Biochemist: What surface of the target does the binder cover?

Structural biologist: A largely polar patch of strands, loops and helix ends on a methyltransferase domain-containing protein. Every structure and binding change we discuss comes from computation, not from observation.

Biochemist: The target's sequence is: MKDKSKEFWEERYSDEEYIYGKDPNVFFRTELGKLNPNSILLPADGEGRNAVFAAKTGWDVTAFDLSKAGKAKAIELAERNDVEINYEVTSAQEFDSHIKFEVIALIYAHFNAEDRPGIHNHLLQFLKPGGILIFEAFSKKQLDYNSGGPKEQAMLFSKEELRNEFSGLTIKYLEELEIEQNEGKYHKGKSCVLQMIGEKN

The starting 72-residue minibinder is: MKKLRKKIFKARRAVNEAENLIPKPTKEQKKEIFVKVFKDFGFSKKQIEILIKGFIFGNGIALPIVIYALLQ

Structure prediction before any mutation:
């Protein structure tokens, strides 16, 4: 199962076309725009659309993903946009950093269900005191839609799971809502998502 | 433009490393760190003022626009 995740994403990212588009996620863009640029971590960033947006607006970007093909596409996008990003090929479990970040953005970062709570706890160690988590991902209700995302319920989220898995944060915003997505060929149409803003004390 | 972009990137990472030495730095402390580090990287006072407006106390002005301003 875990080995299939890496091979799955390597195959998807090998296509020259950007499968999730080149524009940033709308919620991410909106919420990042309220903050003064500093350091940001983007786990499971894929092809770099969000990382490059953050870099263009003045953030010191660190991103990672499992896929070398994803990294190559993200670096190419950064070059086209005249920005620099730090993009590592690593798993969420193995990610390590000698600095902490003002922002962590988990944007459609769907991990295997058995690993997910540990991964979230591990990543939160890299959030500075007073730092902000920006989160958007598919709700368990997404199973009633045809617009993308994991088909296994355990890889999707509920409000309660977010409260439990991010209980170390003060939740500033948490909503489950239907949105109209247009983020590449795999994320189009009506979707049910969870959006969250958390602050580390 | 590419050389300047990379220099700014390296200086920004040095700023973030310095900020990590203080658990909850104030806005004033962040500004002081930013100024000191960029000065050590060879940026002029005028260039630092432009960068502050664009990155730290500005409204998220796109990096290519900030670099263009530094070249004028």
């Amino acid at each position: 199962m875990k080995d299939k995740s890496k091979e799955f994403w390597e195959e998807r990212y090998s296509d020259e076309e950007y499968i999730y588009g080149k524009d940033p996620n709308v919620f991410f863009r909106t919420e990042l725009g309220k903050l003064n640029p500093n350091s940001i971590l983007l786990p499971a960033d894929g092809e770099g659309r969000n990382a490059v947006f953050a870099a263009k607006t003045g953030w010191d970007v660190t991103a990672f993903d499992l896929s070398k093909a994803g990294k190559a596409k993200a670096i190419e996008l950064a070059e086209r946009n005249d920005v620099e990003i730090n993009y590592e090929v690593t798993s969420a479990q193995e990610f390590d950093s000698h600095i902490k970040f003002e922002v962590i953005a988990l944007i459609y970062a769907h991990f295997n269900a058995e690993d997910r709570p540990g991964i979230h706890n591990h990543l939160l160690q890299f959030l500075k005191p007073g730092g902000i988590l920006i989160f958007e991902a598919f709700s368990k209700k997404q199973l009633d839609y045809n617009s993308g995302g994991p088909k296994e319920q355990a890889m999707l989220f509920s409000k309660e799971e977010l409260r439990n898995e991010f209980s170390g944060l003060t939740i500033k915003y948490l909503e489950e809502l239907e949105i109209e997505q247009n983020e590449g060929k795999y994320h189009k149409g009506k979707s049910c998502v969870l959006q969250m803003i958390g602050e580390k004390n | 433009m590419k050389k300047l972009r990379k220099k700014i990137f390296k200086a920004r990472r040095a700023v973030n490393e310095a900020e990590n030495l203080i658990p909850k730095p104030t806005k004033e402390q962040k500004k002081e760190i930013f100024v000191k580090v960029f000065k050590d990287f060879g940026f002029s006072k005028k260039q630092i003022e432009i960068l502050i407006k664009g990155f730290i106390f500005g409204n998220g002005i796109a990096l290519p626009i900030v670099i263009y301003a530094l070249l004028q």

Give me a predicted verdict on Lys24Arg/Pro64Lys: tighter, looser or the same binding?

Structural biologist: Tighter. In a binder loop, Arg24 keeps the lysine's contact with target Pro129 and adds a hydrogen bond to the backbone of Asn201. In helix 4, where proline only grazed the target, Lys64 forms a salt bridge with its Asp82. Either gain could outweigh the few contacts lost elsewhere. This mutant becomes the running best.

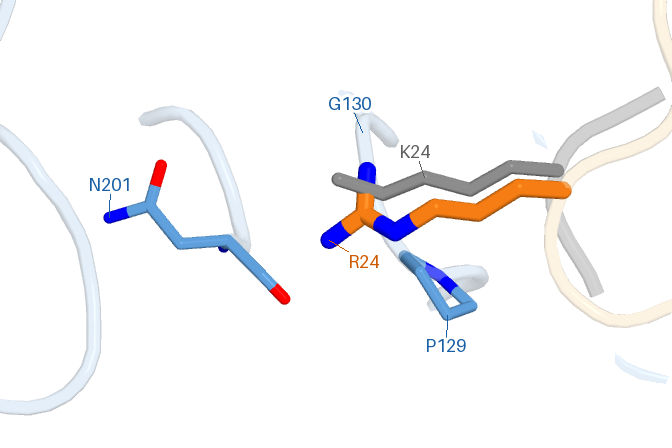
Lys24Arg near target Pro129, Gly130 and Asn201, with the old side chain gray, the new one orange and target residues blue. Here and below, any dashes link polar atoms that lie close in one sampled model; the text follows the consensus of the predictions, so the two can differ.

Biochemist: Can you tell me whether Gly54Pro/Gly58Leu/Ala62Asp improves or worsens predicted binding?

Structural biologist: Neither; it looks neutral. Neither glycine had a steady contact, and the new Pro54 and Leu58 merely skim the target's Asn36–Pro37 loop. Asp62 is as marginal against target Lys56 as alanine was. The running best stays.

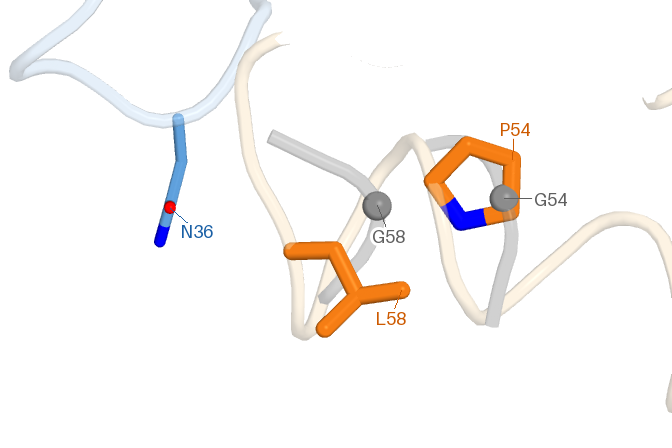
Gly58Leu and Gly54Pro, with target Asn36.

Biochemist: Does Gly54Pro/Gly58Leu alone give better predicted affinity than the running best has?

Structural biologist: No, poorer affinity, so it is dropped. Leu58 now rests against target Pro37, but the binder shifts, and its Arg5 and Phe9 lose touch with target Val83 and Ile85, although other contacts form. Comparison with the previous mutant suggests that Asp62 offsets the cost, for reasons its contacts don't reveal.

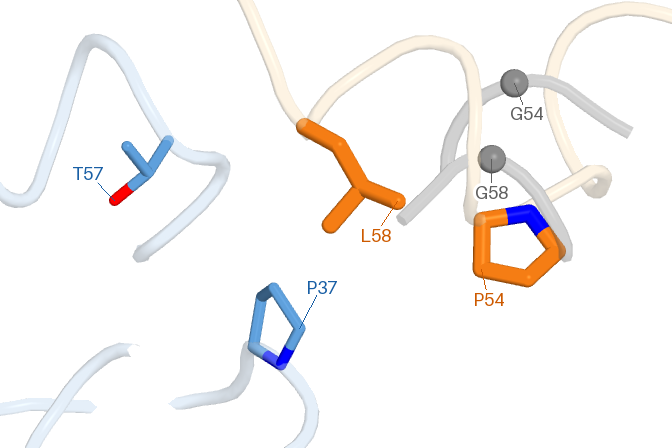
Gly58Leu and Gly54Pro near target Pro37 and Thr57, with the old binder laid onto the new pose.

Biochemist: Does Lys30Leu/Phe55Tyr reduce the computed affinity?

Structural biologist: Yes, sharply, and neither replacement is kept. Lys30, in helix 2, made a salt bridge with target Glu102, which leucine cannot do. Tyr55, in helix 3, lies against target Gly58 as phenylalanine did. The lost charge pair is the visible suspect, but the added hydroxyl could also cost something.

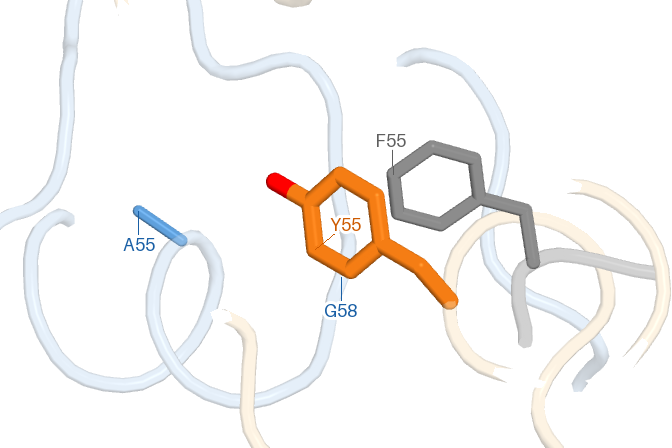
Phe55Tyr, with target Ala55 and Gly58.

Biochemist: What is the predicted consequence of Arg13Met/Asn59Leu for binding?

Structural biologist: Decline. Arg13, in helix 1, formed a salt bridge with target Asp60, hydrogen-bonded to Thr62 and leaned on Asn86. Methionine has length but no charge or hydrogen-bond donor, and only brushes them. In a binder loop, Leu59 loses asparagine's faint contact with target Asn36 and Pro37. Binder Arg12 takes over the bridge to Asp60, perhaps softening the loss, but the running best stands.

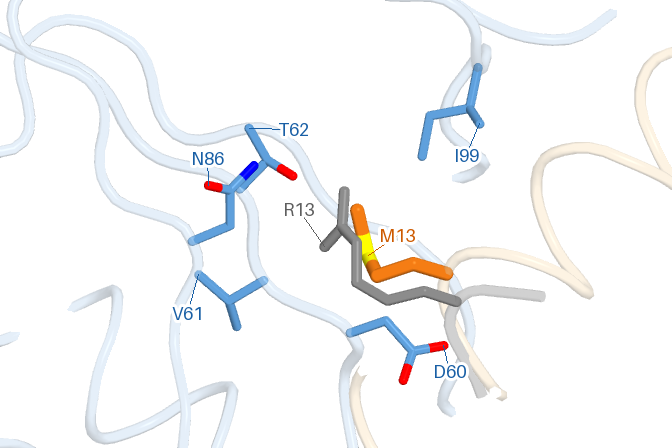
Arg13Met, with target Asp60, Val61, Thr62, Asn86 and Ile99.

Biochemist: Is Arg13Glu/Ile61Leu expected to strengthen the binder's hold?

Structural biologist: No, binding gets much weaker, and the mutant is discarded. The binder cannot be placed reliably, so I have no new contacts to describe. Glutamate would put a negative charge beside target Asp60, and repulsion is a plausible cause. Loop residue Ile61 only grazed target Lys56 and Thr57, though its replacement isn't cleared by that.

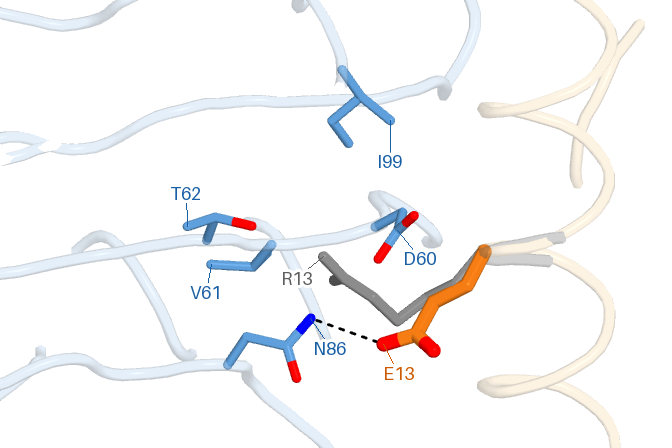
Arg13Glu, with target Asp60, Val61, Thr62, Asn86 and Ile99.

Biochemist: And the predicted verdict on Lys3Glu/Gly54Pro: tighter, looser or the same?

Structural biologist: About the same. Position 3 in helix 1 has no lasting target contact with either charge, and Pro54 in helix 3 just skims target Pro37. Both seem peripheral, and neither replacement carries forward.

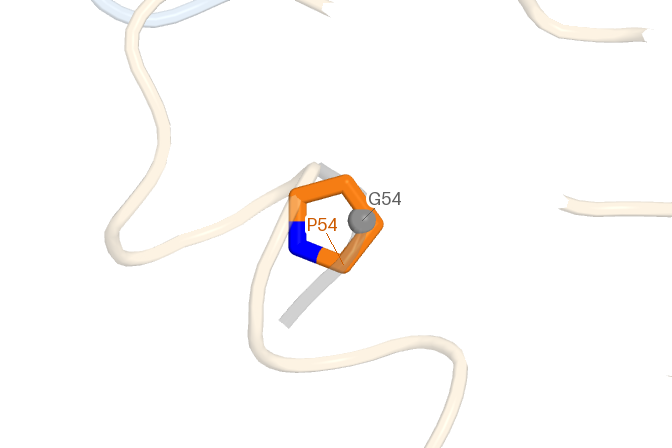
Gly54Pro, with no target residue close enough to be drawn.

Biochemist: Does Phe9Lys/Asn20Glu improve or worsen modelled binding?

Structural biologist: It worsens it greatly, leaving the binder's position uncertain. In helix 1, Phe9 covered target Glu84 and Ile85, while Asn20 nestled against Ile99 and Lys100 and hydrogen-bonded to the latter's backbone. Lysine lacks the broad ring, and glutamate lacks the amide donor. Either loss could unseat the helix, so both original residues stay.

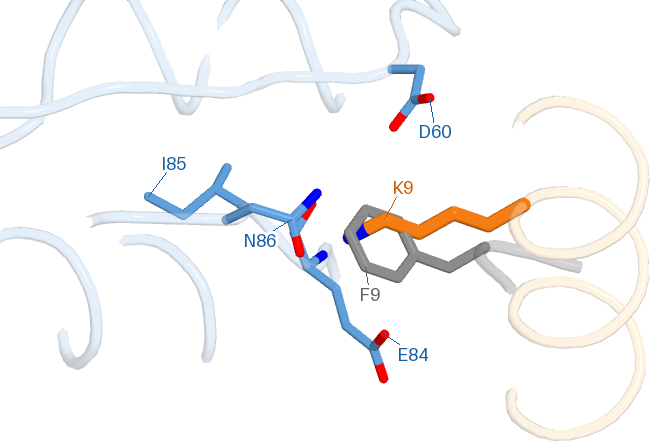
Phe9Lys, with target Asp60, Glu84, Ile85 and Asn86.

Biochemist: Would Gly58Leu/Ala62Asp/Ala69Lys have better predicted affinity than the running best?

Structural biologist: Yes, better affinity. Where glycine had no steady contact, the backbone of Leu58 hydrogen-bonds to target Asn36, as do the backbones of binder Phe55 and Ile56. Binder Asn59 also bonds to the backbone of target Lys34. Asp62 remains marginal and Lys69, in helix 4, makes no steady contact, so I suspect an indirect effect on how the loop sits. The neutral mutant with Leu58 and Asp62 had Pro54 and lacked Lys69, and either difference may matter. All three replacements enter the running best.

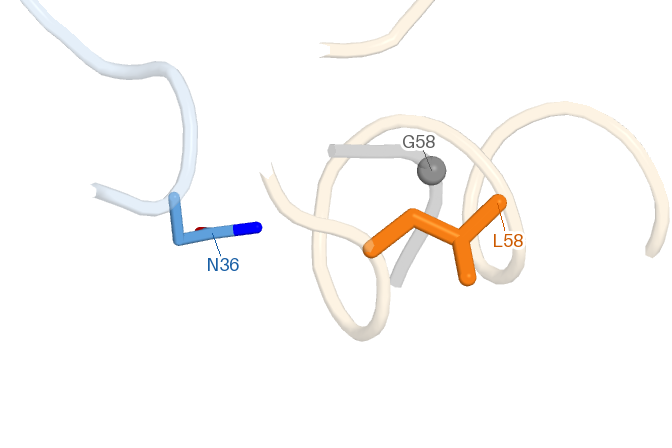
Gly58Leu, with target Asn36.

Biochemist: Does Arg12Lys/Arg13Lys lower the predicted affinity?

Structural biologist: Yes, by a lot, so the arginines stay. Arg12 hydrogen-bonded to the backbones of target Pro37 and Gly58, whereas Lys12 holds only Pro37. Lys13 loses the bonds to target Asp60 and Thr62. Charge is unchanged, which suggests that arginine's reach and broad, hydrogen-bonding tip matter at one or both positions.

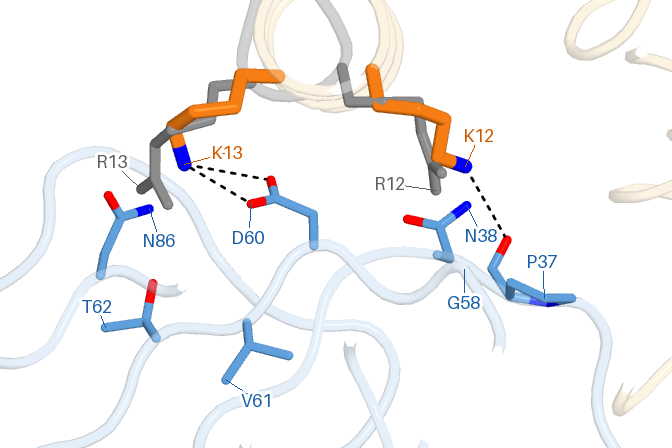
Arg12Lys and Arg13Lys, with target Pro37, Asn38, Gly58, Asp60, Val61, Thr62 and Asn86.

Biochemist: Sum up the computed effect of Arg5Gln/Arg13Gly on binding.

Structural biologist: Decline. Arg5, early in helix 1, formed salt bridges with target Glu79, Asp82 and Glu84. Neutral glutamine only touches Asp82 and bonds to its backbone. Gly13 has no side chain to engage target Asp60, and binder Lys6 loses its bridge to Glu84. Fewer charge pairs probably explain the drop, though not why it is milder than with the lysines. The running best is unchanged.

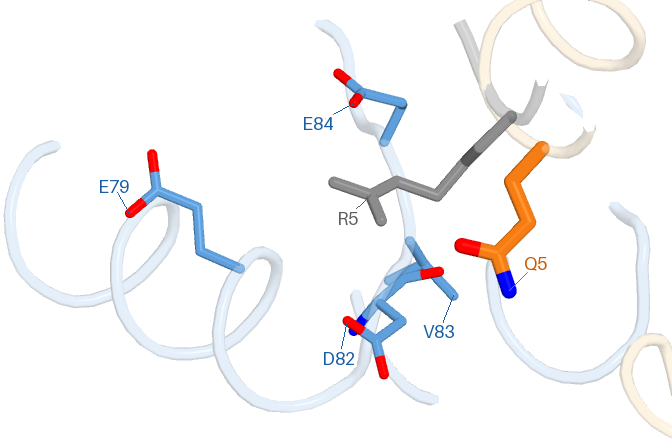
Arg5Gln, with target Glu79, Asp82, Val83 and Glu84.

Biochemist: Does Phe9Leu/Arg13Gln strengthen the hold in the predictions?

Structural biologist: No, it becomes far weaker, and no dependable arrangement emerges. Leucine offers less surface than the ring that covered target Glu84 and Ile85, and glutamine cannot form a salt bridge with Asp60. These positions sit a helical turn apart, so one stretch of the interface may be doubly weakened. Neither replacement is retained.

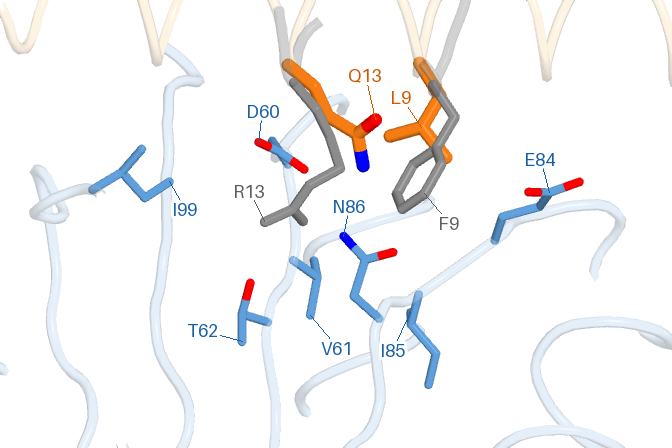
Phe9Leu and Arg13Gln, with target Asp60, Val61, Thr62, Glu84, Ile85, Asn86 and Ile99.

Biochemist: Is Arg13Tyr/Arg24Gln predicted to bind more tightly, more loosely or the same?

Structural biologist: Much more loosely. Tyr13 leaves arginine's partners for target His98 and Ile99, hydrogen-bonding to the histidine. Gln24 still meets target Pro129 but loses the bond to Asn201, and binder Glu19 lets go of target Asn38. The new aromatic contacts apparently don't repay these losses, so the running best holds.

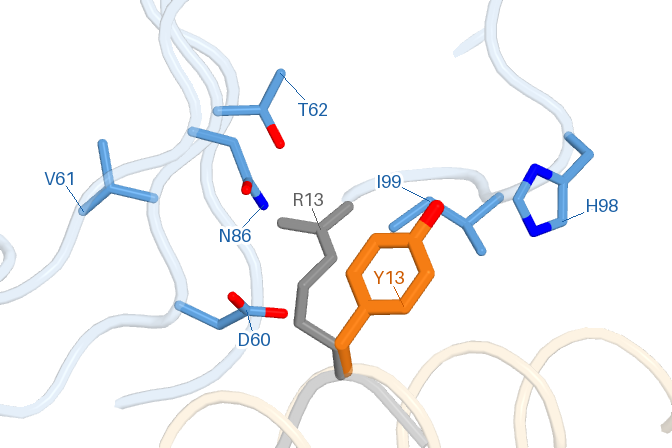
Arg13Tyr, with target Asp60, Val61, Thr62, Asn86, His98 and Ile99.

Biochemist: Can you say whether Lys30Arg/Phe55Leu improves or worsens computed binding?

Structural biologist: It worsens it substantially and is set aside. Arg30 preserves the bridge to target Glu102 but approaches the like-charged Lys128. Leu55 hardly reaches target Gly58, where the ring rested, and the backbone bonds from binder residues 55, 56 and 58 to target Asn36 disappear. The ring may brace that region, though repulsion at position 30 could contribute.

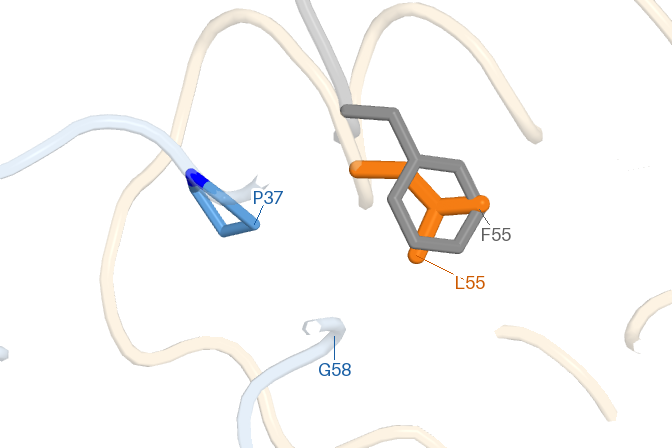
Phe55Leu, with target Pro37 and Gly58.

Biochemist: Does Ile56Met/Phe57Tyr beat the running best in predicted affinity?

Structural biologist: Yes, the affinity is better, and both replacements are kept. These helix 3 residues only brush target Asn36, much as Phe57 did. The backbone bonds to it from binder positions 55 and 56 are lost, while binder Asn59 gains a hydrogen bond to it. That exchange doesn't clearly explain the gain.

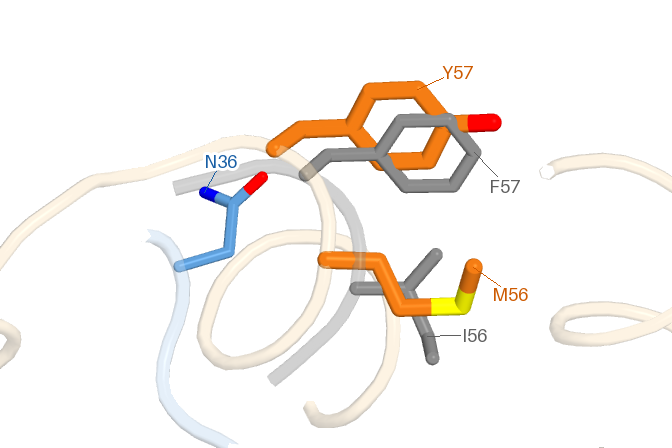
Ile56Met and Phe57Tyr, with target Asn36.

Biochemist: Which design is best overall?

Structural biologist: That one, with Lys24Arg/Ile56Met/Phe57Tyr/Gly58Leu/Ala62Asp/Pro64Lys/Ala69Lys. It is predicted to bind far better than the start, and its interface is modelled with confidence.

Its sequence is: MKKLRKKIFKARRAVNEAENLIPRPTKEQKKEIFVKVFKDFGFSKKQIEILIKGFMYLNGIDLKIVIYKLLQ

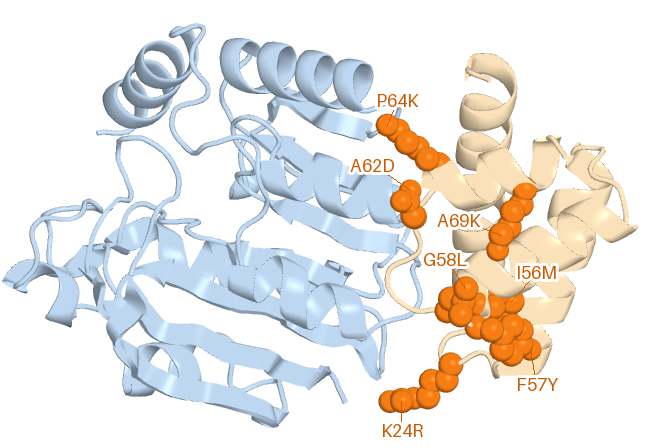
The whole final complex, with the target pale blue, the binder pale orange and side chains that differ from the start as orange spheres.

Biochemist: So what does this target want from a binder?

Structural biologist: The predictions favor a helix 1 with positive Arg5 and Lys6 facing the target's acidic Asp82 and Glu84, and an aromatic Phe9 over Glu84 to Asn86. They favor Arg12 reaching the target backbone at Pro37, and Arg13 beside Asp60 and Asn86, although the final model shows close contact there without the salt bridge. Polar Asn16, Glu17, Glu19 and Asn20 extend the seam, bonding to target Asp60, His98, Asn38 and Lys100, respectively.

Beyond that helix, they favor Arg24 reaching target Asn201, Lys30 paired with Glu102, and the Phe55 ring against the target's Gly58. The binder's loop at Leu58 and Asn59 should offer hydrogen bonds to target Lys34 and Asn36, and the improvements in that region come from changing residues with little direct side-chain contact.

They argue against removing or reversing the interface's positive charges, swapping lysine and arginine casually, or replacing Phe9 or Phe55. Every mutant lacking Arg13 is predicted to bind worse. Since replacements always come in groups, however, each single-position preference remains an inference.